# Mutating a minibinder against a bacterial nucleotidyl transferase domain protein

The target is a bacterial polymerase nucleotidyl transferase domain-containing protein.

Target sequence: MIAPSRIRALSRRIAEEFRPERIILFGSYASGRAREDSDVDLLVVMPFEGKGARKAAEILNRVEPDFPVDVIVRSPRQMRERLASADFFLREVVKKGRVLYEAAHP

Starting binder sequence: NENSPDYRAGLAVIFQMIRRWLESEGKPISPEEAKFLVAELAKDPELRGKLPPLIRYEVEDFLGIPQ

Here is the predicted structure of the unmutated complex.
Amino acid sequence: MIAPSRIRALSRRIAEEFRPERIILFGSYASGRAREDSDVDLLVVMPFEGKGARKAAEILNRVEPDFPVDVIVRSPRQMRERLASADFFLREVVKKGRVLYEAAHP
Amino acid sequence: NENSPDYRAGLAVIFQMIRRWLESEGKPISPEEAKFLVAELAKDPELRGKLPPLIRYEVEDFLGIPQ
Repeated sequence: MIAPSRIRALSRRIAEEFRPERIILFGSYASGRAREDSDVDLLVVMPFEGKGARKAAEILNRVEPDFPVDVIVRSPRQMRERLASADFFLREVVKKGRVLYEAAHP
Repeated sequence: NENSPDYRAGLAVIFQMIRRWLESEGKPISPEEAKFLVAELAKDPELRGKLPPLIRYEVEDFLGIPQ
């Protein structure tokens, strides 16, 4: 299992390099149901151009985590629009996730 | 554009998610098999429906398929 201090350190590194609005831990590590083979799941809320997966690739290439992690990137606009609609996936992430980082001023 | 470096970088993230998931299911695949699978996922909504929710969400977002 990945130690919480390593997850927090990764979150700090991403926050320093990319200055996102928010980083949310979700999935099994947020719910307390993580197993030895579980990946760490992070949602990074920040503005970006193009596809979220492309921005996720940029983040992963910059910080080079040494454990398995899924990075999902969504813009603040996407978060507002999708949470106002029937996006059940993002609603679950927000409801059950754990905020690791939040910018003091948007 | 499927040939741009930005598209390829995003696709590599998608491939890695799929490969890790399938490895956890005891079904390891090669990079070539992952490419083929993503191409089939683009064409087949029923196949996408069999994906784990996170992977389906990211695959559909990357492909521009409305959720």

Every structure and binding outcome here comes from computation rather than experiment.

## 1. G10W

Binder Gly10, in helix 1, only grazes target Ala53, Arg54 and Ala57. Versus the starting design, G10W is predicted to bind far worse. The binder no longer has a reliable modelled position on the target. Glycine probably allows a close approach that leaves little room for a side chain.

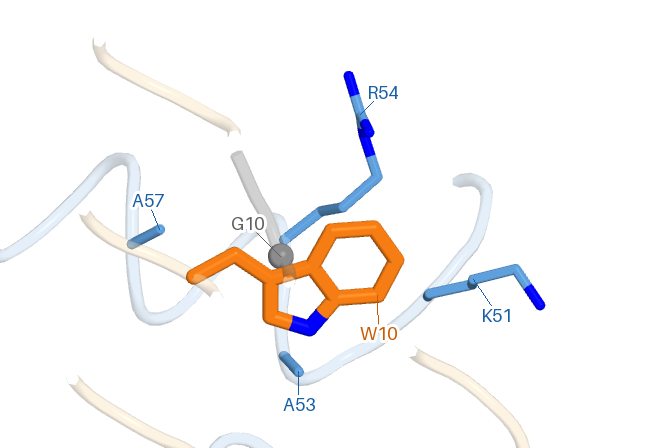
G10W, with the old residue in gray, the new one in orange and target Lys51, Ala53, Arg54 and Ala57 in blue. These views use one predicted model apiece and draw its polar contacts as dashes; the text counts only contacts that most of the models share.

## 2. F36E

Binder Phe36, in helix 2, has no lasting contact with the target. F36E pushes predicted binding sharply upward and is carried forward. Glutamate makes no lasting contact either, so the interface does not explain the gain.

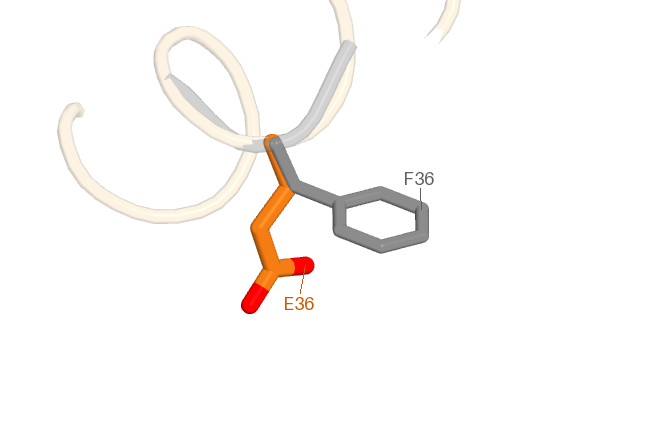
F36E, with no target residue close enough to draw.

## 3. E58T

Binder Glu58, in helix 4, rests against target Ile72 and forms a salt bridge with target Arg74. Grafting E58T onto the best design so far greatly loosens its predicted grip. No dependable bound arrangement emerges. Threonine is short and neutral, so it cannot replace the charge pairing, which may explain the loss.

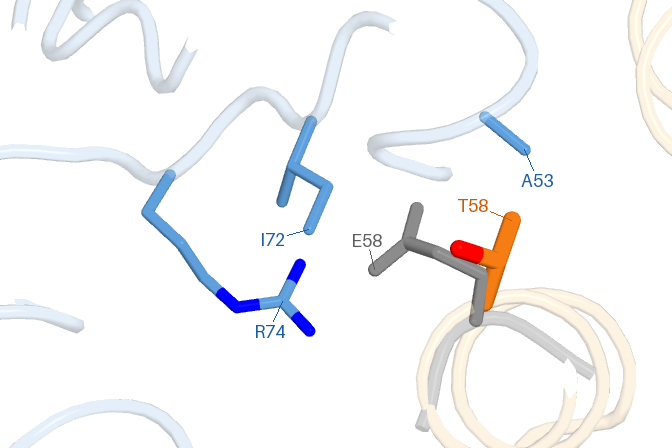
E58T near target Ala53, Ile72 and Arg74.

## 4. V13I

Binder Val13, in helix 1, sits against target Ala57. Versus the best design so far, V13I is expected to bind far worse. The complex cannot be modelled with confidence. Isoleucine adds just one methylene group, which suggests that this hydrophobic contact is already snug.

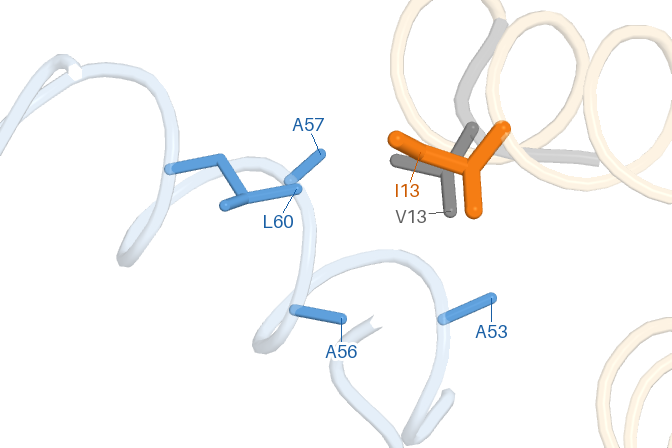
V13I near target Ala53, Ala56, Ala57 and Leu60.

## 5. E58S

This design puts serine in place of binder Glu58, the partner of target Ile72 and Arg74. E58S pushes computed binding steeply downward. The binder's placement becomes uncertain. Serine is polar, but probably lacks both the reach and the negative charge this site calls for.

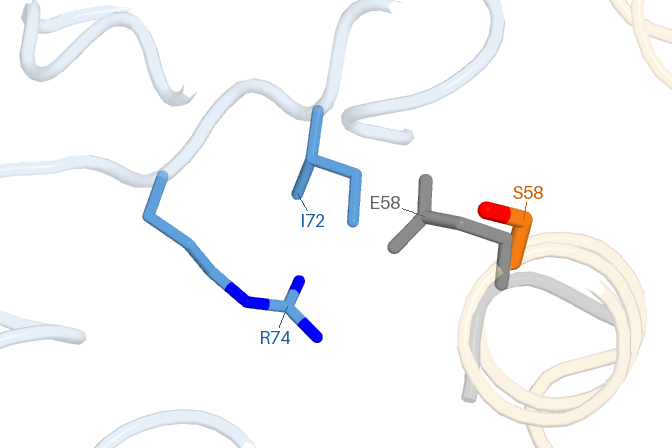
E58S beside target Ile72 and Arg74.

## 6. L63F

Binder Leu63 lies in helix 4 without consistently touching the target. Grafting L63F onto the best design so far weakens its modelled grip considerably. Phenylalanine does not engage the target either, so contacts offer no explanation. The larger ring may disturb the binder's own packing.

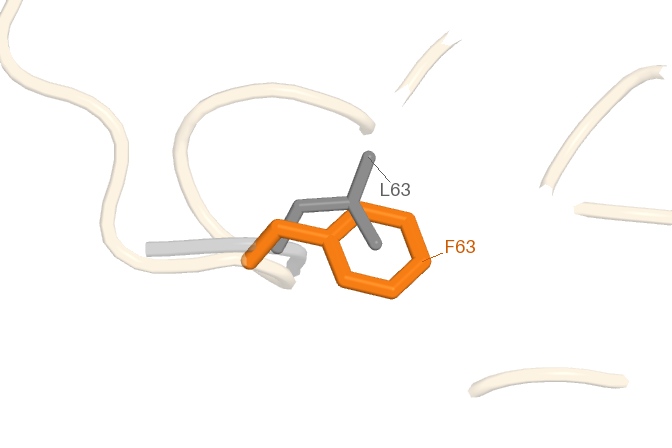
L63F, with no target residue in drawing range.

## 7. D61E

Binder Asp61, in helix 4, forms salt bridges with target Arg74 and Arg82 and a backbone hydrogen bond to target Lys51. Versus the best design so far, D61E is predicted to bind about equally well, and it is not kept.

Glu61 still touches Arg74 and pairs with Arg82, but trades the Arg74 salt bridge and Lys51 bond for a hydrogen bond to target Gln78. Binder Phe62 gains a backbone hydrogen bond to Lys51, while binder Tyr57 loses its bond to Arg82. These exchanges seem to cancel out.

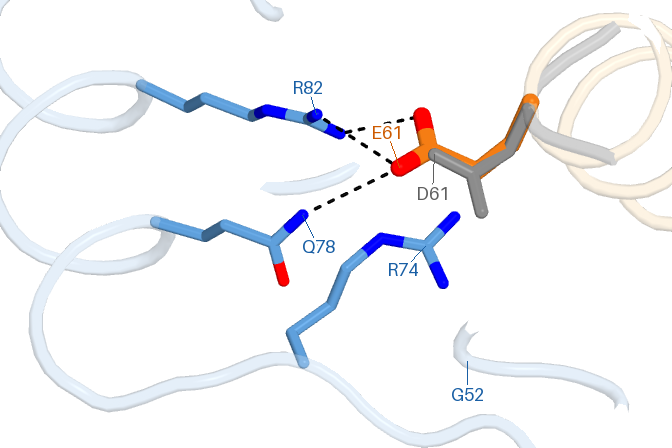
D61E among target Gly52, Arg74, Gln78 and Arg82.

## 8. L63G

This mutation removes the side chain of binder Leu63, which has no regular partner on the target. L63G drives predicted binding far downward. Glycine has no partner either, and binder Asp61 loses its salt bridge to target Arg82. Replacing leucine with flexible glycine may unsettle this end of helix 4.

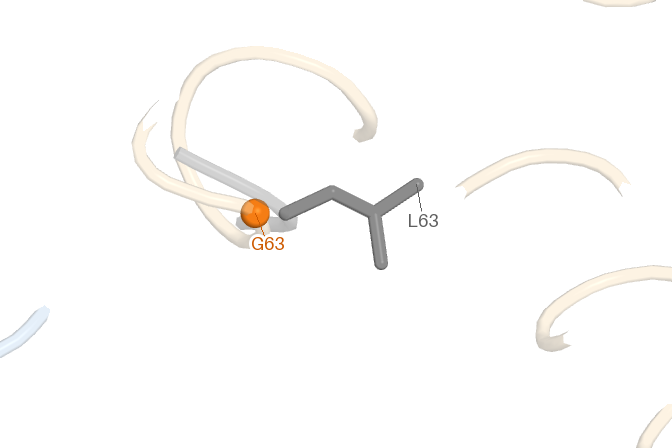
L63G, with no target residue near enough to show.

## 9. Y57N

Binder Tyr57, in helix 4, lies against target Arg74, Asp87 and Phe89 and hydrogen-bonds to target Arg82 and Asp87. Grafting Y57N onto the best design so far loosens its predicted grip.

Asn57 still touches Phe89 and hydrogen-bonds to Arg74, but the links to Arg82 and Asp87 are gone. Binder Pro53 also loses contact with Phe89, while binder Asp61 gains a hydrogen bond to target Gln78. A small amide probably cannot span this partly polar, partly aromatic patch as tyrosine does.

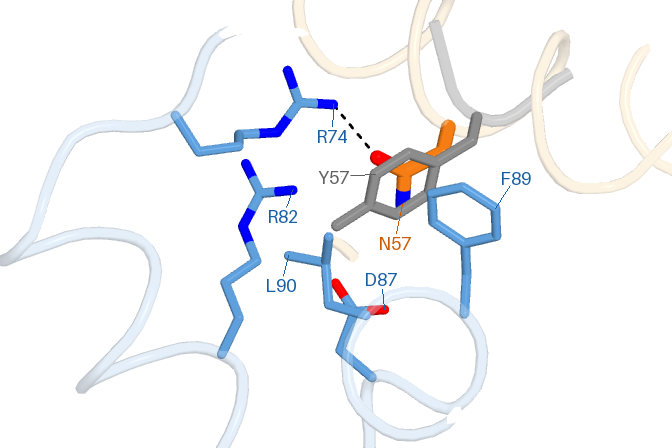
Y57N among target Arg74, Arg82, Asp87, Phe89 and Leu90.

## 10. E58F

Here an aromatic ring replaces binder Glu58 next to target Ile72 and Arg74. Versus the best design so far, E58F is computed to bind far worse. No trustworthy model of the complex results. Phenylalanine could in principle suit Ile72, but its bulk and lack of charge likely outweigh that.

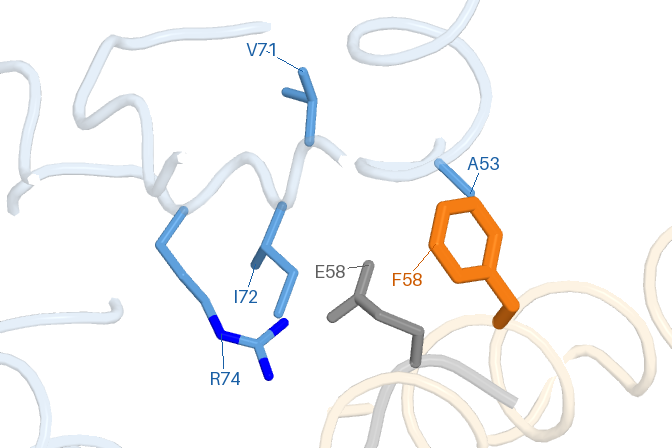
E58F near target Ala53, Val71, Ile72 and Arg74.

## 11. E58D

This design keeps the charge of binder Glu58 but shortens the side chain that meets target Ile72 and Arg74. E58D pushes expected binding sharply downward.

Asp58 retains the Arg74 salt bridge but no longer touches Ile72. Binder Met17 and Leu54 lose contact with target Asp70, while binder Val13 gains target Ala56. Binder Tyr57 now leans on target Arg82 and hydrogen-bonds to target Gln78 instead. Charge alone appears insufficient: glutamate's length may set the spacing for neighboring contacts.

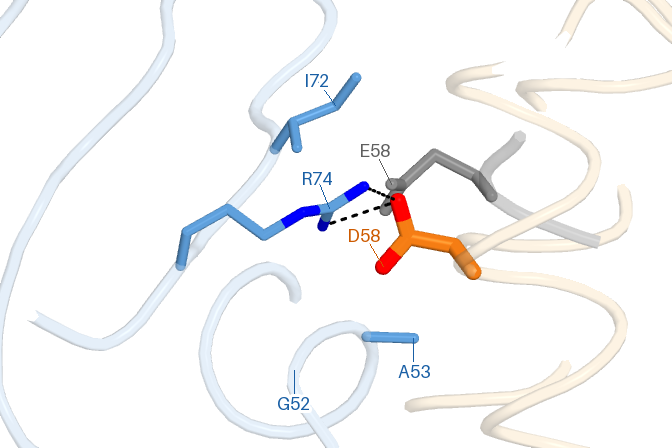
E58D near target Gly52, Ala53, Ile72 and Arg74.

## 12. L63D

An acid now replaces binder Leu63, which makes no sustained target contact. Grafting L63D onto the best design so far greatly loosens its computed grip. Asp63 makes none either, and binder Pro53 loses touch with target Phe89. The cause is probably indirect, with leucine's size and hydrophobicity helping to position helix 4.

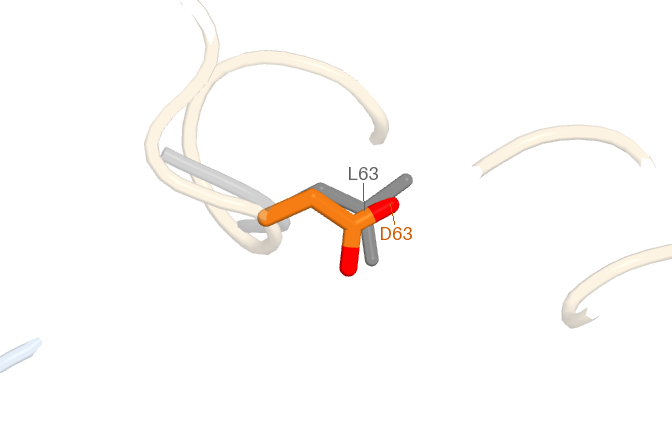
L63D, with no target residue close enough to appear.

## 13. G10A

This mutation adds a methyl group to binder Gly10, which lightly brushes target Ala53 and Arg54. Versus the best design so far, G10A is predicted to bind far worse.

Ala10 sits against both residues, and binder Phe62 swaps its packing against target Lys51 for a backbone hydrogen bond. Even a methyl group may wedge the surfaces apart, so added contact need not mean a better fit.

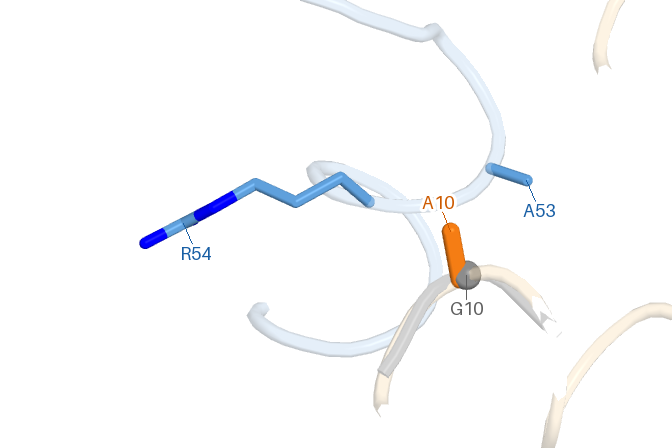
G10A beside target Ala53 and Arg54.

## 14. A9E

Binder Ala9, in helix 1, just skims target Ala57. Basically, A9E pushes modelled binding downward. Glu9 forms a salt bridge with target Arg54, and binder Phe62 gains a backbone hydrogen bond to target Lys51, neither of which explains the decline. Binder Asp6 already pairs with Arg54, so another acid nearby may add more repulsion than attraction.

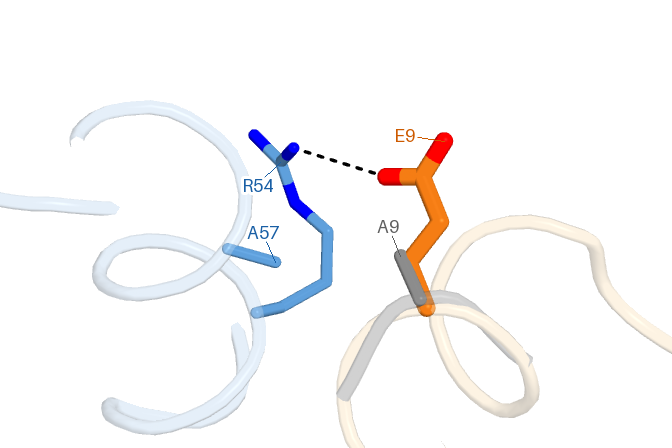
A9E beside target Arg54 and Ala57.

## 15. S24K

Binder Ser24, in helix 1, makes only glancing contact with target Asp37. Grafting S24K onto the best design so far improves its predicted grip, and the mutation is kept alongside F36E. Lys24 hydrogen-bonds to the backbone of Asp37 and forms a salt bridge with target Asp39. A long, positive side chain likely suits this acidic loop, which serine can hardly reach.

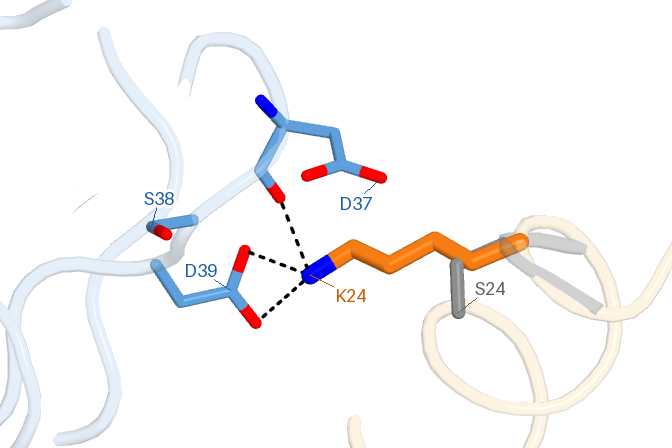
S24K near target Asp37, Ser38 and Asp39.

## 16. F15V

Binder Phe15 lies in helix 1 with no persistent target contact. Versus the best design so far, F15V is expected to bind better, and it is carried forward. Valine also lacks such contact, leaving the gain unexplained. A smaller side chain might let the binder's helices settle differently.

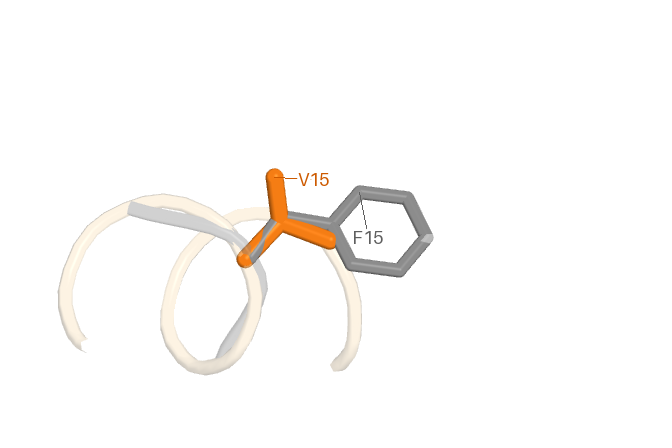
F15V, with no target residue within drawing distance.

## 17. M17F

Binder Met17, in helix 1, rests on Asp70 in a target strand. M17F pushes predicted binding steeply downward. Phe17 touches target Ile72 as well as Asp70, but binder Leu54 loses contact with Asp70 and binder Tyr57 no longer lies against target Asp87. The rigid ring may displace helix 4 where flexible methionine fits.

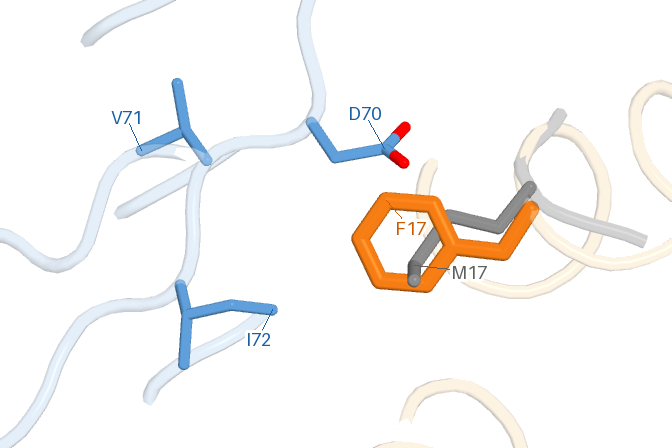
M17F near target Asp70, Val71 and Ile72.

## The final design

The best design overall is design 16, which carries F15V/S24K/F36E. It is predicted to bind far better than the start, and its interface is modelled with confidence.

Final binder sequence: NENSPDYRAGLAVIVQMIRRWLEKEGKPISPEEAKELVAELAKDPELRGKLPPLIRYEVEDFLGIPQ

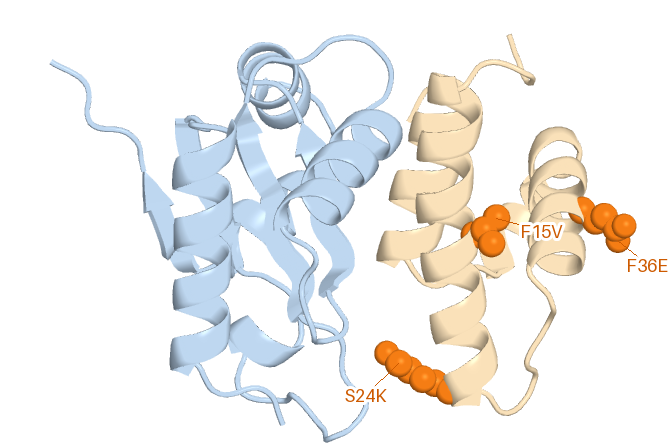
The final complex, with the target in pale blue, the binder in pale orange and the F15V/S24K/F36E side chains as orange spheres.

## What this target wants from a binder

The predictions favor an interface carried by binder helices 1 and 4. Against the target helix bearing Ala53 and Ala57, helix 1 does best with compact Gly10 and Val13, supported by hydrophobic Ile14 and by Asp6 pairing with target Arg54. Farther along, flexible Met17 and positive Arg20 and Lys24 meet the target's acidic patch of Asp37, Asp39 and Asp70.

On helix 4, hydrophobic Leu54 contacts target Phe26, Ile72 and Phe89, and Phe62 rests on target Lys51. The predictions favor Tyr57 to span target Arg74, Asp87 and Phe89, and Glu58 to reach both target Ile72 and Arg74. Either acid serves at binder position 61. Away from direct contact, they favor binder Val15, Glu36 and Leu63, for reasons that remain uncertain.

On the binder, the predictions argue against added bulk at positions 10, 13 and 17, an acid at position 9, and replacing Tyr57, Glu58 or Leu63.